Engineer: The target is a bacterial glutathione-dependent formaldehyde-activating enzyme, and its site combines helices, strands and loops. The binder is an 81-residue minibinder.

Target sequence: MKTTEISCLCGTVKVQLTGHPITQFYCHCDDCQATSGGAYIGVAVYPVDAVKIMQGELTTWTLKSLPRQRCAVCGTHVMAEVPGLAQVGIKANLLPKGEFKPDFHLHCRYAVLPVKDDLPHFKDLPASFGGTDGTSNW

Starting binder: GKFVIKRYPRSVILNFEERILYVNLIGGKINVYIYGVDEDDEFLEMYKEMAEEIKKLSSLDEVINYLKEYLEKKGLEYEVQ

Predicted complex (target, then binder):
Amino acid sequence: MKTTEISCLCGTVKVQLTGHPITQFYCHCDDCQATSGGAYIGVAVYPVDAVKIMQGELTTWTLKSLPRQRCAVCGTHVMAEVPGLAQVGIKANLLPKGEFKPDFHLHCRYAVLPVKDDLPHFKDLPASFGGTDGTSNW
Amino acid sequence: GKFVIKRYPRSVILNFEERILYVNLIGGKINVYIYGVDEDDEFLEMYKEMAEEIKKLSSLDEVINYLKEYLEKKGLEYEVQ
Repeated sequence: MKTTEISCLCGTVKVQLTGHPITQFYCHCDDCQATSGGAYIGVAVYPVDAVKIMQGELTTWTLKSLPRQRCAVCGTHVMAEVPGLAQVGIKANLLPKGEFKPDFHLHCRYAVLPVKDDLPHFKDLPASFGGTDGTSNW
Repeated sequence: GKFVIKRYPRSVILNFEERILYVNLIGGKINVYIYGVDEDDEFLEMYKEMAEEIKKLSSLDEVINYLKEYLEKKGLEYEVQ
């Protein structure tokens, strides 16, 4: 079975991920921009049972309805939870090089930096996430 | 060990010794994913069978009922959380 180990910048927090992500994308929402300090953020989504904290302490805070977790020592933003779906969004920059393979961009309505690539650029969400499939022309 | 069925507002998880069947209901559609079950795992065919049948269902209540009935028919211990 595939397992992936990720850690925060300082190495205090280590997390094990089982299997492949449910979905992977770039998120341009203002919450992601603000909480991670980037123009957009890569996310790899796993079911909660596939994510195991192997060591270290995480500080949790909730923005709107999503609990978010950082290393308690260095502040690396590690994950955000979607409790109603029993899902965890892992910050993709923590994945081993070459393992993040995003399928689309979400919440492009809030984008501060348009990114021209061959991926779909949804204004909000694709229908598979309960959205409208509306796209931005980037 | 025994199987654990977990209900969340928009998803259901079946877990047995780190073998995970993850089901969600998004946009009126049932999606099913299998984690922790290798190609040579003795439970692979069981999980594949459950996944194929669950895809045909239309609500998480039906998913939970299906899982309970399936495990009972197989004589397998489970609990619902």

Where do they meet?

Analyst: The target offers nonpolar I22, P47, L85 and A86, exposed backbone around G84, and polar D49 and Q87. All structures and binding outcomes here are computed predictions, not measurements.

Engineer: Is the binder swap Y22L likely to strengthen binding?

Analyst: No, it probably weakens it. On the binder's third strand, Y22 rests against target I22, P47, L85 and Q87, and hydrogen-bonds to Q87 and the L85 backbone. Leucine lacks both ring and hydroxyl, which may explain the loss, though the variant cannot be placed reliably.

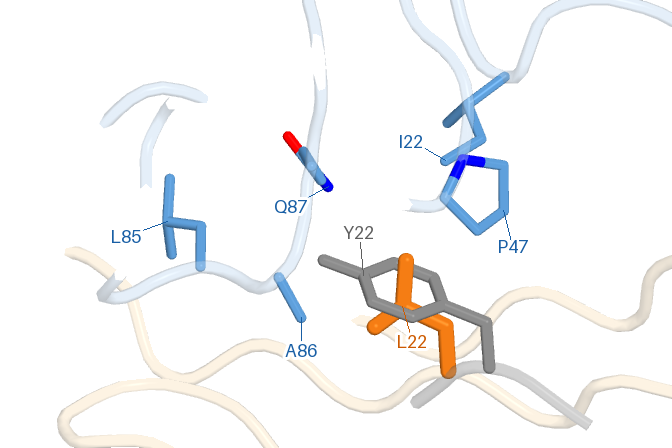
Y22L beside target I22, P47, L85 and Q87, with the old side chain gray, the new one orange and target residues blue. The close-ups each come from a single predicted structure, whose polar contacts are dashed; the discussion ignores those that don't recur across predictions.

Engineer: What would you expect from I20V?

Analyst: Expect much weaker binding. Binder I20, on the same strand, lies against target D49 and A50. Valine is one carbon smaller and may underfill that space, but its placement is uncertain.

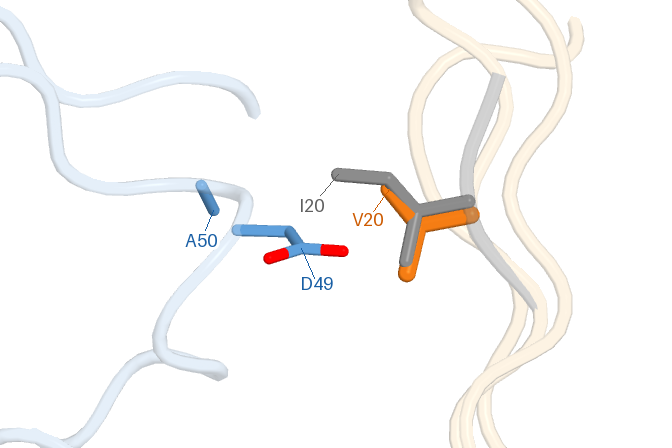
I20V beside target D49 and A50.

Engineer: Does K6R improve binding?

Analyst: No, predicted binding is worse. Either side chain reaches from the binder's first strand to form a salt bridge with target D49, but with arginine, binder N15 loses its hydrogen bond to that aspartate. The bulkier charged group may disrupt the sharing.

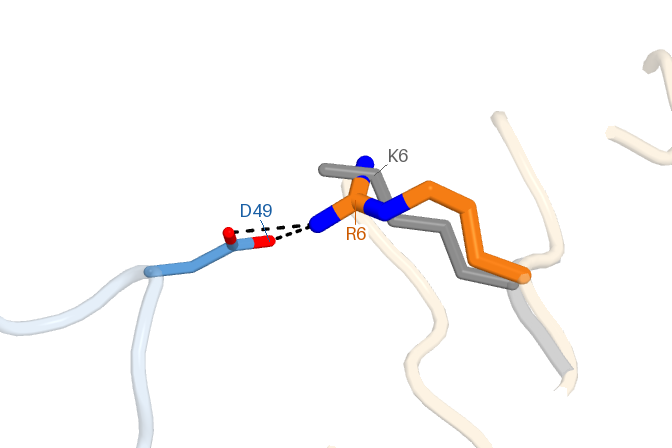
K6R beside target D49.

Engineer: Would you call R10K a stronger or weaker binder?

Analyst: Stronger, as modelled, so it becomes the best design so far. This loop position keeps its backbone hydrogen bond to target G84 and its contact with target L85, while binder Y22 stops packing against L85. The contacts don't explain the gain.

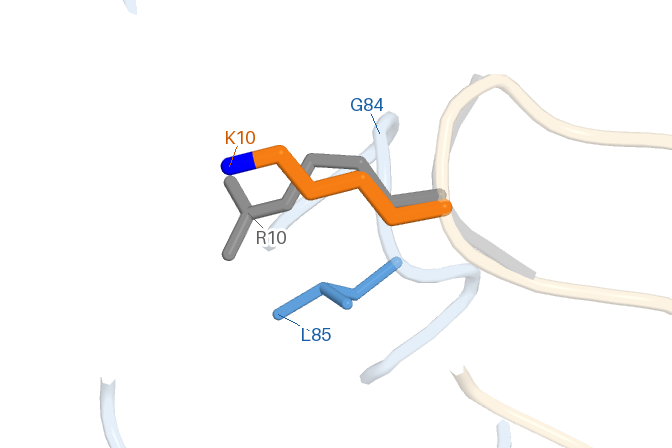
R10K beside target G84 and L85.

Engineer: With R10K in place, does K6R lose or gain affinity?

Analyst: It loses predicted affinity. The salt bridge persists and binder Y22 regains its packing against target L85, but binder N15 again loses its bond to target D49. That repetition suggests lysine suits this arrangement better.

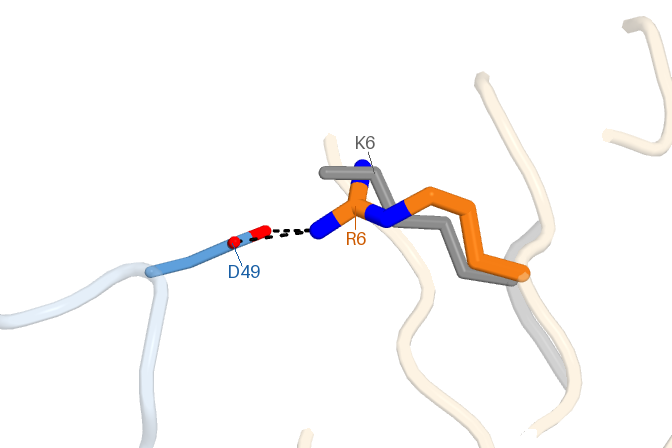
K6R near target D49.

Engineer: Is Y8H likely to strengthen binding?

Analyst: No, it probably weakens it. Both rings touch target A86 from the first strand, and binder Y22 and Y35 even add contacts. The smaller, more polar histidine may cover the alanine less well, though the contacts leave the cause open.

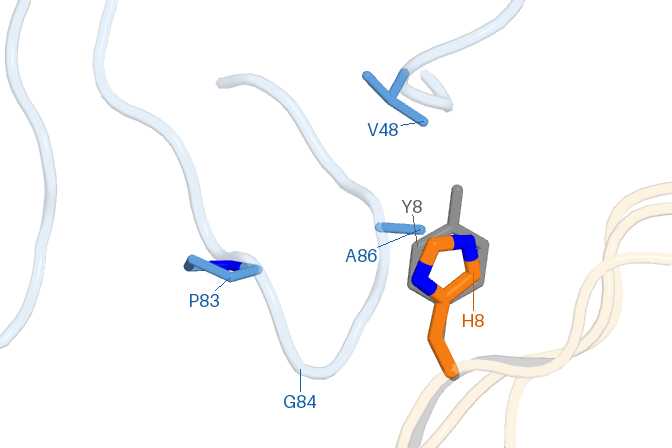
Y8H among target V48, P83, G84 and A86.

Engineer: What should I expect from Y22H?

Analyst: Much weaker binding, probably. No dependable bound arrangement emerges. Histidine keeps a ring, but may be too short to reach target Q87 and the L85 backbone as tyrosine does.

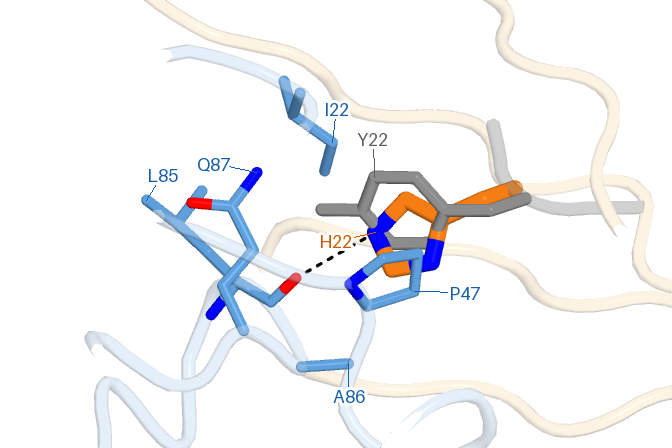
Y22H among target I22, P47, L85 and Q87.

Engineer: Does P9H improve binding?

Analyst: No, it is predicted to worsen it. Histidine retains this loop position's contact with target G84 and adds a backbone hydrogen bond there. Proline's rigidity may be worth more than that bond.

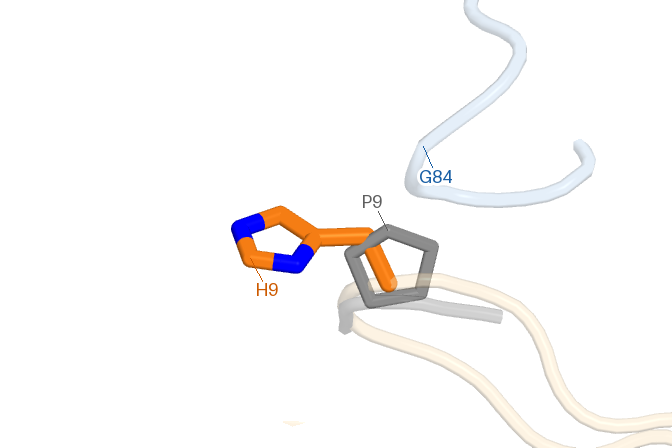
P9H beside target G84.

Engineer: Would N24S make a stronger or weaker binder?

Analyst: Neither; the prediction is comparable, and the swap isn't kept. On the third strand, asparagine only grazes target L85 and Q87, and serine grazes just L85, so little seems to be at stake.

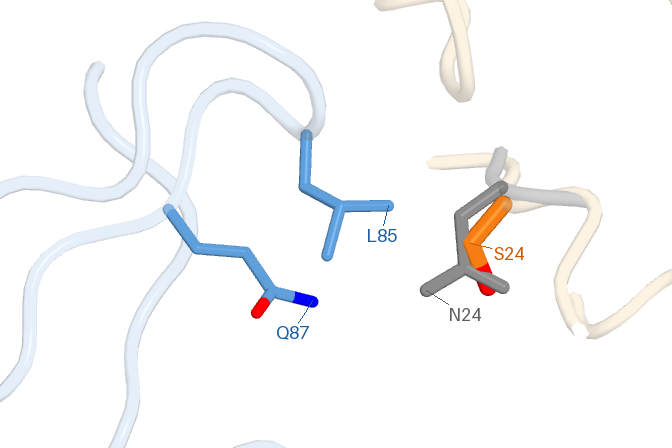
N24S beside target L85 and Q87.

Engineer: Does G36L lose or gain affinity against the best design so far?

Analyst: It loses a great deal of predicted affinity. This binder loop glycine just brushes target M1 and T18. Leucine might crowd the spot or strain the loop, but the modelled complex is too uncertain to tell.

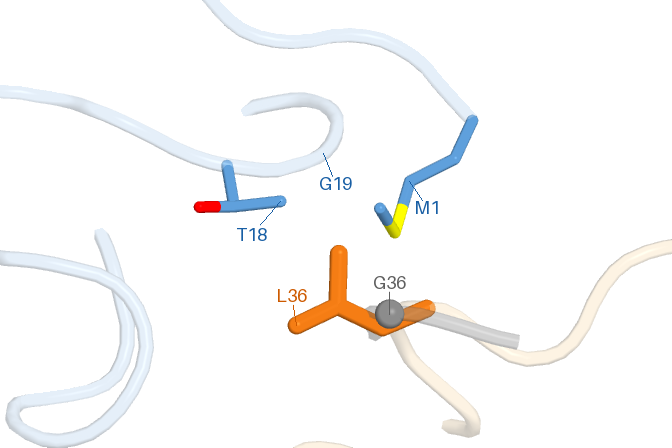
G36L near target M1, T18 and G19.

Engineer: Is K10I likely to strengthen binding?

Analyst: No, it probably weakens it sharply. Binder K10 touches target L85 and bonds backbone to backbone with G84, whereas the variant finds no convincing fit. Unlike lysine and arginine, isoleucine is uncharged and branches near the backbone, which could disturb this loop.

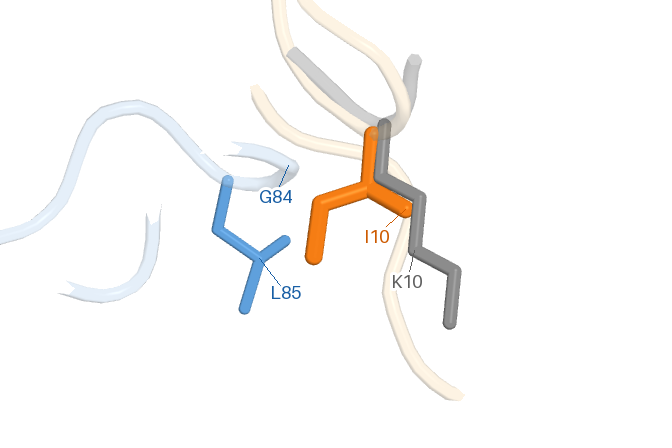
K10I overlaid on the earlier design's pose, beside target G84 and L85.

Engineer: What would you expect with Y22I?

Analyst: Expect far weaker binding. Its placement is unreliable, but isoleucine cannot supply tyrosine's side-chain hydrogen bonds or its flat face against target I22 and P47. Hydrophobicity alone seems insufficient.

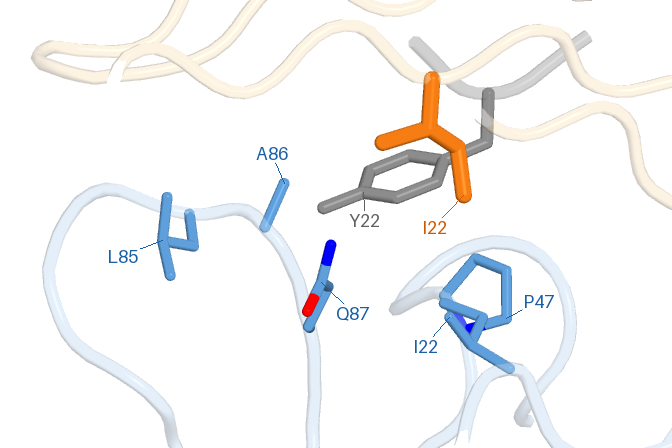
Y22I among target I22, P47, L85 and Q87.

Engineer: Does Y22E improve binding?

Analyst: No, computed binding is far worse, with no trustworthy placement. Glutamate can accept hydrogen bonds, but would bring charge to where the ring meets nonpolar target I22 and P47. The position apparently needs tyrosine's combination of ring, reach and hydroxyl.

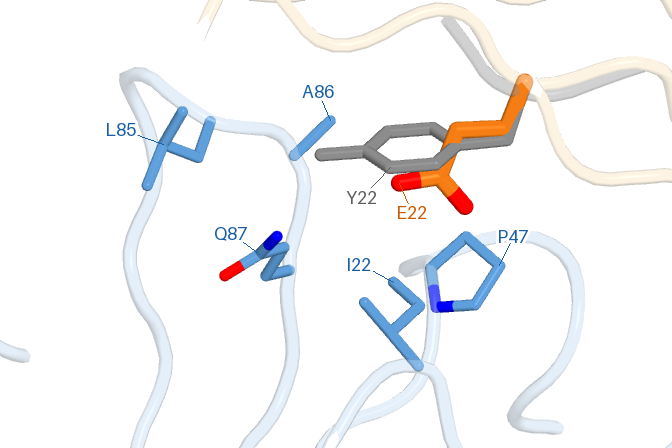
Y22E overlaid on the earlier design's pose, among target I22, P47, L85 and Q87.

Engineer: Would you call G36N stronger or weaker?

Analyst: Weaker, by prediction. Where glycine hardly meets the target, asparagine contacts its M1 and T18 and hydrogen-bonds to T18. Since leucine also loses, glycine's small size or backbone freedom may matter more than added contact.

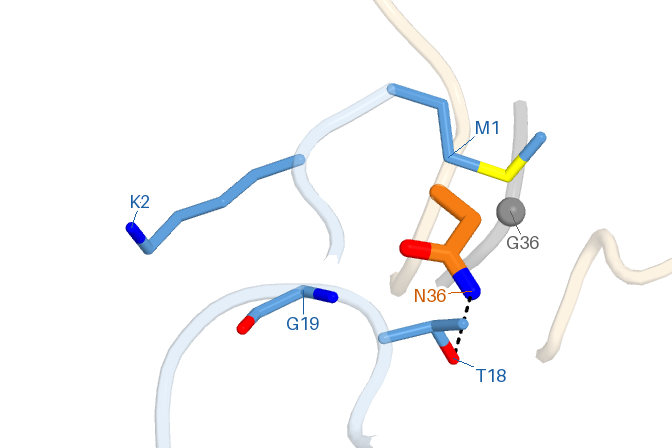
G36N near target M1, K2, T18 and G19.

Engineer: Does the S11A variant lose or gain affinity?

Analyst: It gains predicted affinity, and the swap joins R10K in the best design so far. This second-strand position gives up a hydrogen bond to the backbone of target L85 but still nestles against that residue. Binder I13 gains contact with target A86, and binder Y35 with target H20. Serine's bond may not repay the cost of stripping water from its hydroxyl.

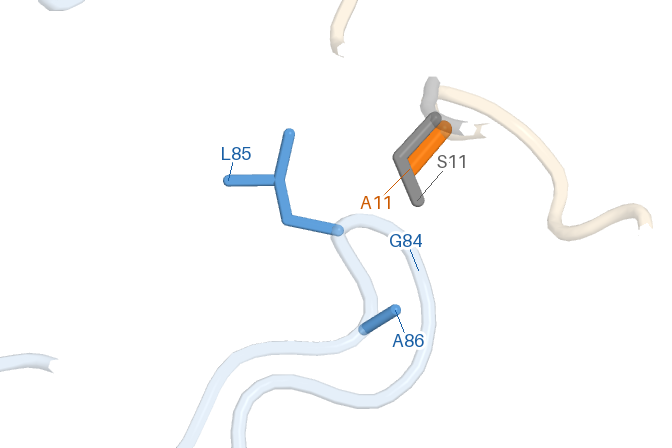
S11A beside target G84, L85 and A86.

Engineer: Is Y35V likely to strengthen binding?

Analyst: Yes, likely by a lot, and it is kept. From the fourth strand, tyrosine spreads over target T18, G19, H20, I22, P47 and A50, hydrogen-bonding to the H20 and I22 backbone. Valine touches only P47. However, binder K6 and N15 now press against target D49, and binder E18 against target M1. A compact residue that favors strands may let the rest of the binder settle better.

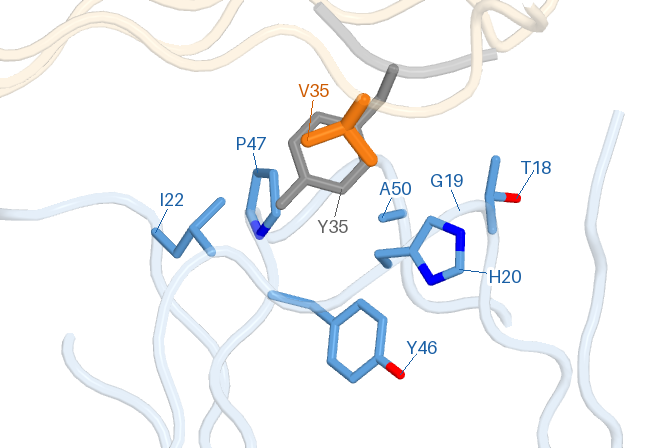
Y35V among target T18, G19, H20, I22, P47 and A50.

Engineer: Which design is best overall?

Analyst: The one carrying R10K, S11A and Y35V. It is predicted to bind far better than the start, with a confidently modelled interface.

Final binder: GKFVIKRYPKAVILNFEERILYVNLIGGKINVYIVGVDEDDEFLEMYKEMAEEIKKLSSLDEVINYLKEYLEKKGLEYEVQ

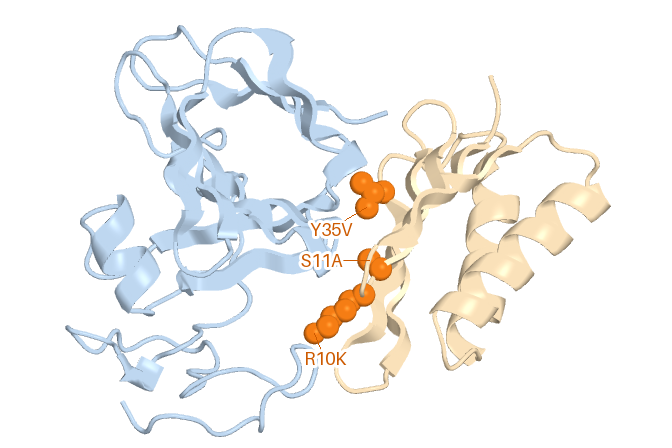
The whole final complex, with the target pale blue, the binder pale orange and the side chains changed by R10K, S11A and Y35V as orange spheres.

Engineer: What does this target want from a binder?

Analyst: The predictions favor tyrosine at binder position 22, covering target I22 and P47 while bonding to Q87 and the L85 backbone. They favor isoleucine at 20 against target D49 and A50, with binder K6 and N15 both engaging that aspartate. Along target G84 to A86, they prefer binder Y8, a rigid P9, lysine at 10 and a small, nonpolar alanine at 11. Compact valine suits binder position 35, followed by glycine at 36.

They argue against replacing binder Y22, shortening I20, using arginine at 6, histidine at 8 or 9 or isoleucine at 10, and enlarging G36. Extra hydrogen bonds are no guarantee: P9H and G36N add them and lose predicted affinity, while S11A and Y35V give them up and gain it.